The target is UPF0145 protein GSU2791.

Target sequence: MIITTTPTIEGKRIVRYCGVVAGEAILGANLFKDLFANIRDMVGGRSATYERELQRARDIALRELEERAEELGATAVVGVDLDYEVMGQGNGMLMVSASGTAVVVE

Starting binder sequence: SKEGVAMLLWGFEYVVGNPDVDPEIIKLFLKLFSKEDREEFRREILERATDEAHRRAAETMIKLMEEVAAEQ

Every structure and binding outcome here is a computer prediction, not a measurement.

## Step 1: I25V

Q: In the binder's second helix, I25 touches target F36, I39 and R40. Does binding get better or worse with I25V?

A: Most likely neither, by the prediction. Valine keeps F36 and I39 but no longer reaches R40, a contact that seems to matter little. The starting binder remains the template, the best design so far and the base for the next mutation.

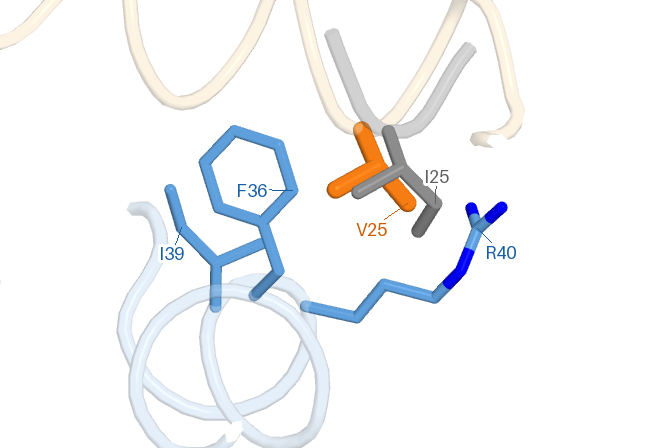
I25V beside target F36, I39 and R40, with the old side chain gray, the new one orange and target residues blue. Only one of the repeated predictions is pictured each time, with dashes for its possible hydrogen bonds; the text goes by what most predictions agree on, which may be fewer bonds.

## Step 2: W10L

Q: Binder W10, in helix 1, rests against target L27, L31, F32, V86, G92, M93 and L94 and hydrogen-bonds to G92's backbone. Does W10L give better affinity than the template?

A: Yes, predicted affinity improves, and W10L is carried forward. Leucine meets target G28, A29, F32, M93 and L94, without the hydrogen bond. Binder A6, M7 and L9 gain contacts with target L94, F32 and V86 respectively, though binder K2 and E3 each lose a salt bridge. The smaller hydrophobic side chain may let the helix settle more snugly.

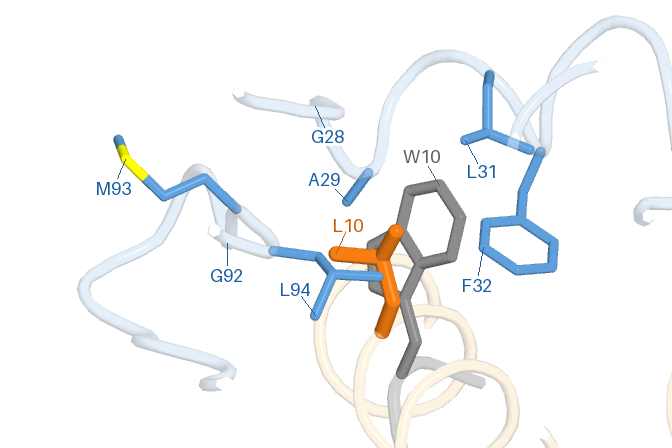
W10L with target G28, A29, L31, F32, G92, M93 and L94.

## Step 3: E3R+F29K

Q: Binder E3 in helix 1 lies against target L54 and Y84, and binder F29 in helix 2 against target F32 and F36. Where does E3R+F29K stand relative to the template?

A: Far behind in predicted binding, with no reliable placement on the target. Lysine may suit the aromatic patch poorly, or arginine may repel nearby target R58; the two cannot be separated here.

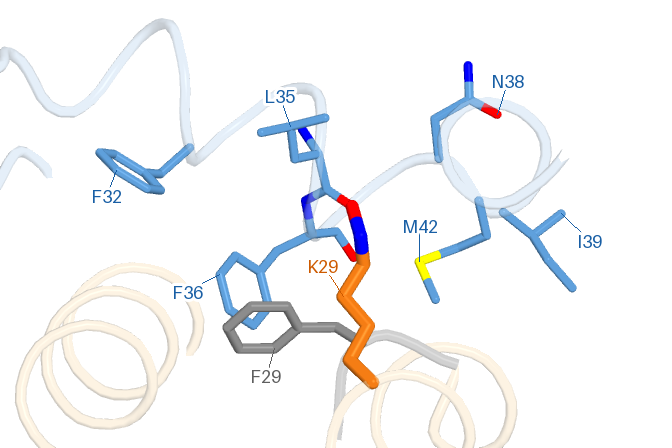
F29K with target F32, L35, F36, N38, I39 and M42.

## Step 4: I25E+M65L

Q: Binder I25 still touches target F36, I39 and R40, while binder M65, in helix 4, makes no lasting target contact. Is binding better or worse with I25E+M65L?

A: Better, the model predicts, and both mutations join the template. Glutamate keeps all three contacts and adds a salt bridge to R40, and binder V15 now reaches target F36. L65 stays off the interface. The charge pair is a plausible cause, but neither mutation is tested alone.

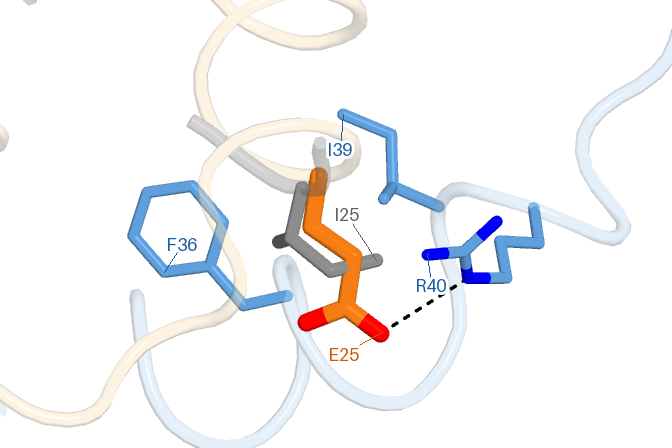
I25E with target F36, I39 and R40.

## Step 5: G4K

Q: Binder G4, in helix 1, has no persistent contact with the target. Does G4K improve on the template's affinity?

A: Yes, computed affinity is better, and G4K is kept. Lysine makes no lasting contact either, but binder I26 now touches target F36 and binder F29 reaches target L35. The benefit looks indirect: lysine favors a helix more than glycine does and may steady the binding face.

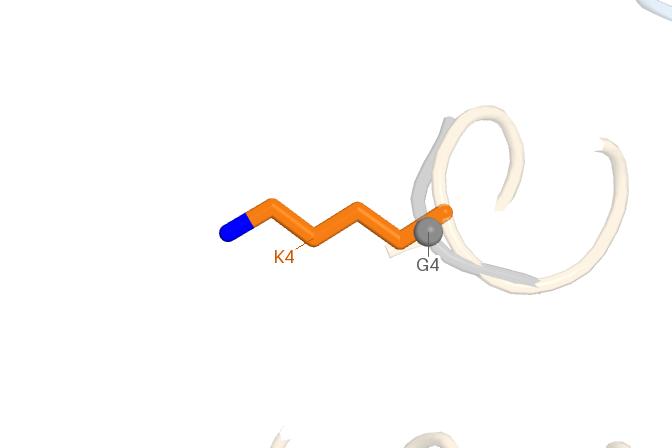
G4K, with no target residue close enough to draw.

## Step 6: L9F

Q: In helix 1, binder L9 leans on V86 in a target strand. Where does L9F stand against the template?

A: Far behind, as modelled. Phenylalanine still touches V86, but binder L10, E13 and Y14 lose target L27, G88 and N30 respectively. The ring may nudge the helix out of position.

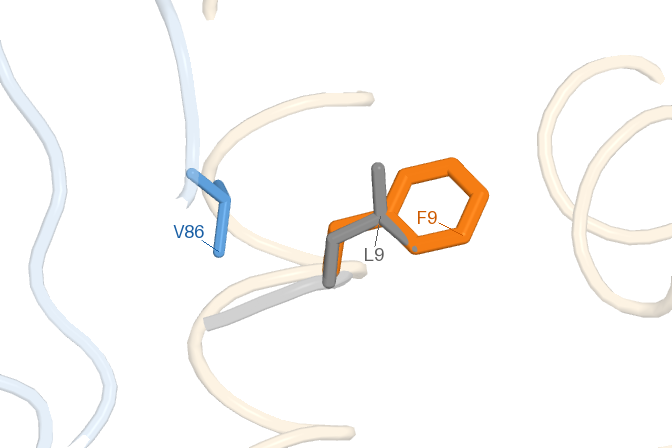
L9F beside target V86.

## Step 7: L28Y

Q: Binder L28, in helix 2, sits against target I39 and R40. With L28Y, does the hold on the target weaken or strengthen?

A: It weakens greatly, in the prediction. Tyrosine keeps both partners. Binder E25 gains a hydrogen bond to target I39's backbone and binder L32 reaches target Y50, while binder I26 loses target F36. Helix 2 may shift to accommodate the ring, but the contacts do not explain so large a drop.

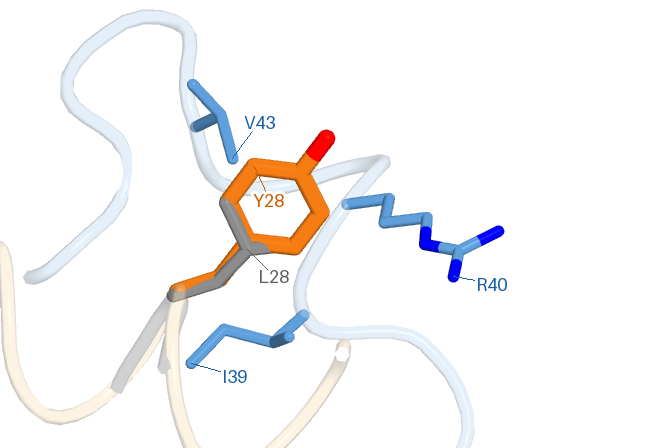
L28Y with target I39, R40 and V43.

## Step 8: L9A+V21F

Q: Binder L9 touches target V86, and binder V21, in the loop after helix 1, touches target F36. Does L9A+V21F have better affinity than the template?

A: No, far poorer affinity is expected. Alanine still meets V86, but F21 finds no stable partner. Binder A6 loses target L94, and binder L10 loses target L27 and G28. Either mutation could be loosening helix 1.

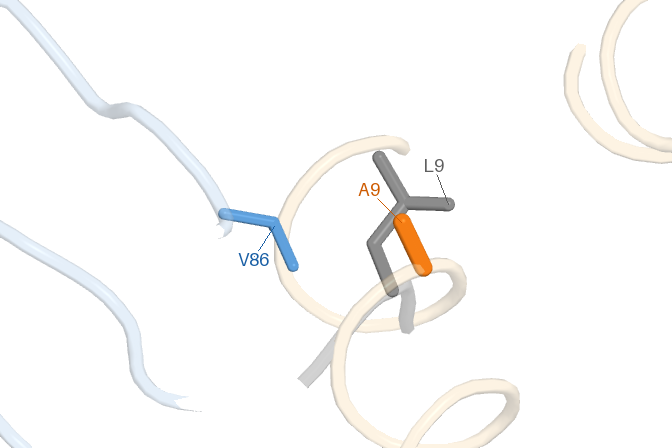
L9A beside target V86.

## Step 9: E24K+R48W

Q: Binder E24, in helix 2, only grazes target R40, while binder R48, in helix 3, hydrogen-bonds to the backbone of target V86. Where does E24K+R48W stand?

A: Behind the template in predicted binding. K24 lies against R40, and W48 touches V86 without the hydrogen bond. Among other shifts, binder E13 trades its contact with target G88 for a hydrogen bond to target G90's backbone. Placing like charges together or losing arginine's bond could each be costly.

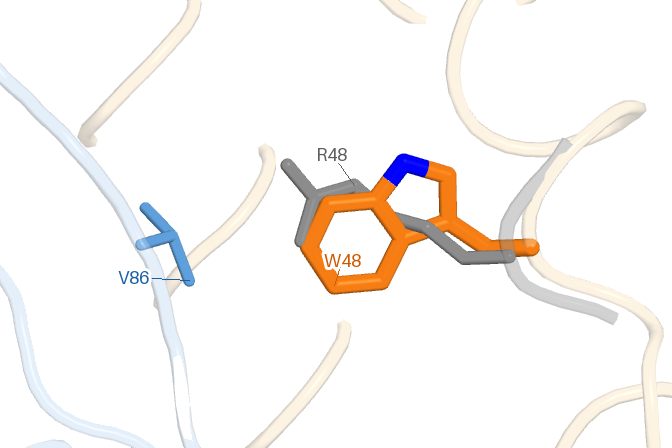
R48W beside target V86.

## Step 10: A6W

Q: Binder A6, in helix 1, nestles against target L94. Is binding better or worse with A6W?

A: Much worse, by the computation. Tryptophan spreads over target Y84, E85, V86 and L94, and binder K4 gains a salt bridge to target E51. However, binder K2 loses target Y84 and its hydrogen bond to target L82's backbone, and binder L9 loses V86. The large ring probably props the helix away from the target's strands.

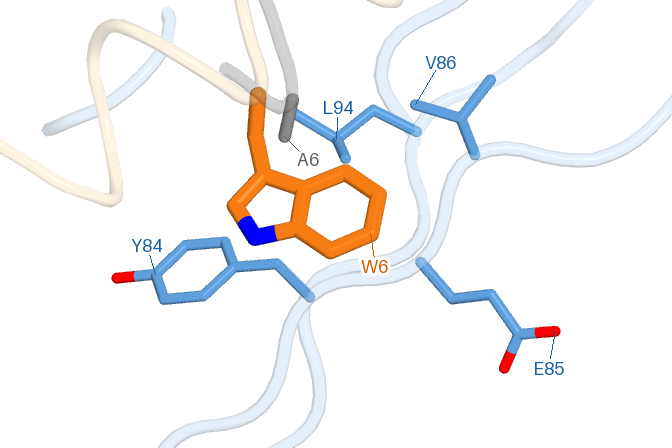
A6W with target Y84, E85, V86 and L94.

## Step 11: A6L

Q: The template's A6 again starts against target L94. Does A6L give better affinity?

A: No, predicted affinity is far poorer. Leucine touches target Y84 instead of L94. Binder E3 gains a salt bridge to target R58, but binder K2 and E3 both lose Y84, and K2 loses its bond to target L82. Taken with A6W, this suggests room for only a small side chain.

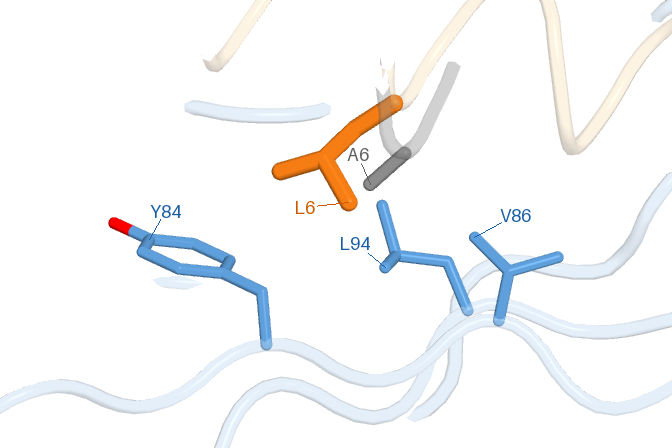
A6L with target Y84, V86 and L94.

## Step 12: Y14Q

Q: Binder Y14, late in helix 1, contacts A29, N30, F32, K33 and F36 along a target helix. Where does Y14Q stand relative to the template?

A: Far behind in predicted binding, and the model finds no dependable way to dock it. Flexible, polar glutamine probably cannot replace the broad ring that covers this partly aromatic surface.

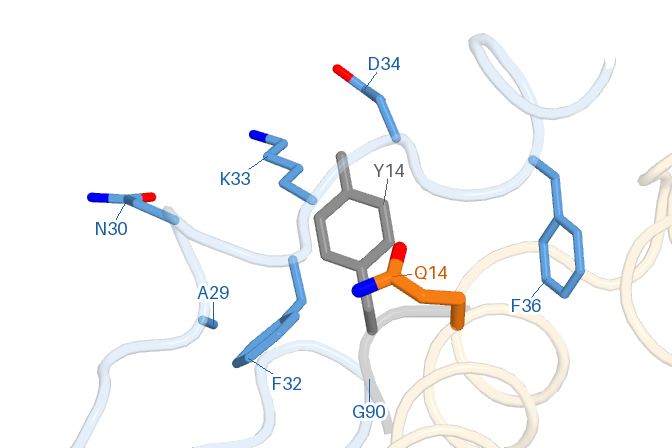
Y14Q with target A29, N30, F32, K33, D34, F36 and G90.

## Step 13: L10D+F33Q

Q: Binder L10 now sits among target L27, G28, A29, F32, G92, M93 and L94, and binder F33, in a loop, touches target Y50. Does L10D+F33Q bind better or worse?

A: Much worse, the model predicts, and its position on the target is uncertain. Burying a charged aspartate in a hydrophobic pocket is likely expensive, though losing the ring next to Y50 may contribute too.

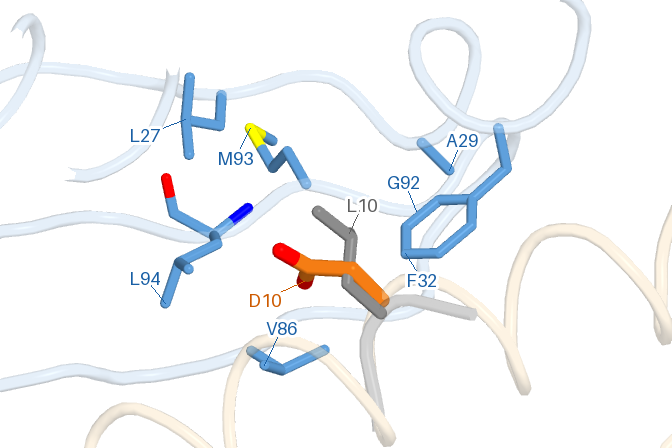
L10D laid onto the template's pose, with target L27, A29, F32, V86, G92, M93 and L94.

## Step 14: Y14H

Q: The template's Y14 spans target A29, N30, F32, K33 and F36. Does Y14H improve affinity?

A: No, computed affinity is far poorer. Histidine holds F32, K33 and F36 but misses A29 and N30. Binder M7 also loses target L31, and binder L10 loses target L27 and G28. A ring alone seems insufficient; tyrosine's size and greater hydrophobic surface probably matter.

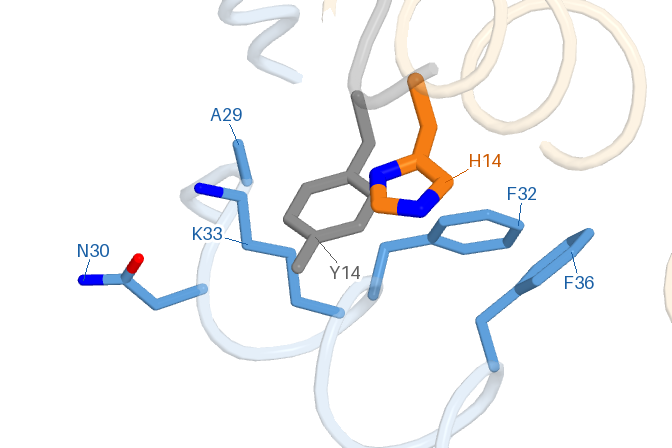
Y14H with target A29, N30, F32, K33 and F36.

## Step 15: A6L+M7L

Q: Binder A6 touches target L94, and its neighbor M7 touches target L31, F32, Y50 and L54. Where does A6L+M7L stand against the template?

A: Far behind in modelled binding. L7 meets target Y50, E51 and L54 but leaves L31 and F32. L6 again moves to target Y84, with the same losses at binder K2 and E3. A6L alone causes a large drop, so M7L evidently does not rescue it, and its own effect is unclear.

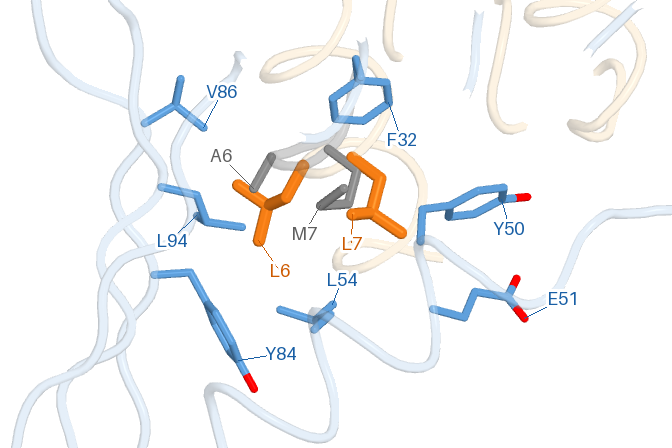
A6L+M7L with target F32, Y50, E51, L54, Y84, V86 and L94.

## Step 16: K2R+Y14I

Q: Binder K2, early in helix 1, forms a salt bridge with target D81, hydrogen-bonds to target L82's backbone and touches target Y84. Binder Y14 covers target A29, N30, F32, K33 and F36. Is binding better or worse with K2R+Y14I?

A: Much worse in the prediction, with no trustworthy bound arrangement. Losing tyrosine fits the earlier results at position 14, but arginine, despite keeping the charge, could also disturb the fit.

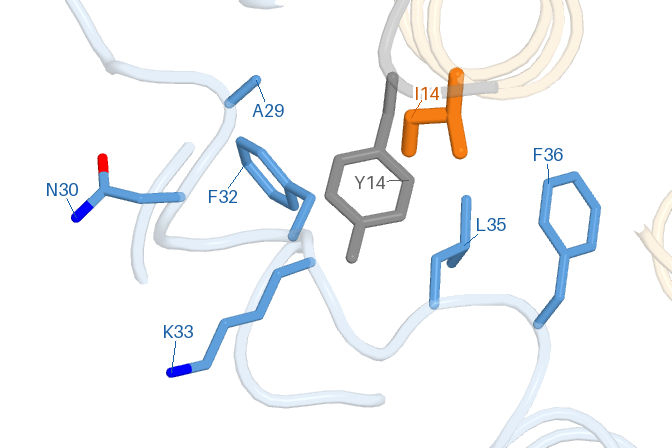
Y14I with target A29, N30, F32, K33, L35 and F36.

## Step 17: Y14I+E25A

Q: Binder Y14 contacts target A29, N30, F32, K33 and F36, while binder E25 touches target F36 and I39 and forms a salt bridge with target R40. Does Y14I+E25A have better affinity than the template?

A: No, expected affinity is far poorer. Isoleucine meets target F32, L35 and F36, and alanine keeps only F36. Binder A6, M7 and L10 lose target L94, L31 and L27 respectively, despite gains elsewhere. The missing ring and the missing salt bridge may both count.

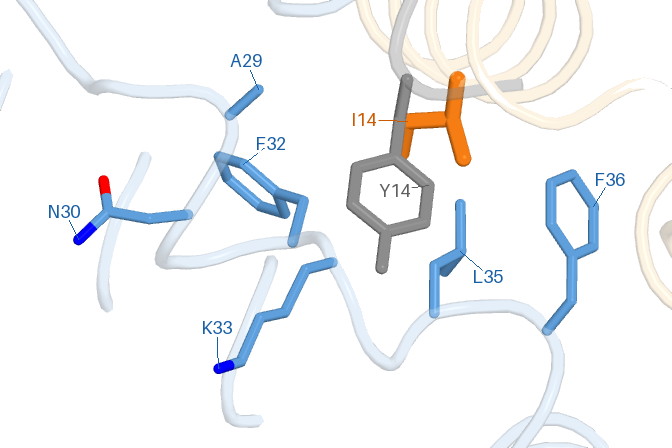
Y14I with target A29, N30, F32, K33, L35 and F36.

## The resulting design

The best design carries G4K+W10L+I25E+M65L. It is predicted to bind far better than the starting binder, with a confidently modelled interface.

Final binder sequence: SKEKVAMLLLGFEYVVGNPDVDPEEIKLFLKLFSKEDREEFRREILERATDEAHRRAAETMIKLLEEVAAEQ

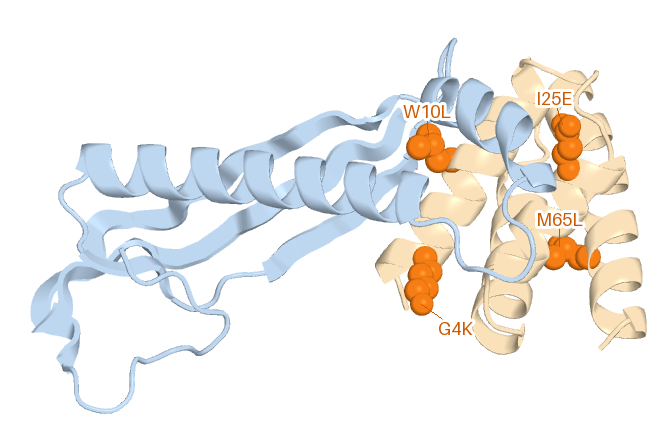
The whole final complex, with the target pale blue, the binder pale orange and side chains that differ from the start as orange spheres.

## What this target wants

The predictions favor a closely seated first helix. On the binder, that means leucine at 10 in the hydrophobic pocket around target F32, M93 and L94, tyrosine at 14 along target A29 to F36, small alanine at 6 against target L94, and leucine at 9 against target V86. Binder M7 adds hydrophobic contact, and binder K2 pairs with target D81. Lysine is favored over glycine at binder position 4, probably for helix stability.

In helix 2, the favored design sets binder L28 against target I39 and binder F29 against target F32, L35 and F36. Binder D22 and E25 offer negative charges to target R40, although E25's benefit is seen only together with M65L.

The predictions argue against extra bulk at binder positions 6, 9, 10 and 28, and against replacing Y14 with smaller side chains. Paired mutations also caution, less conclusively, against charges at 10 or 29 and against E24K+R48W. Overall the predictions favor side chains that fit without displacing their neighbors, even when a larger one would touch more of the target.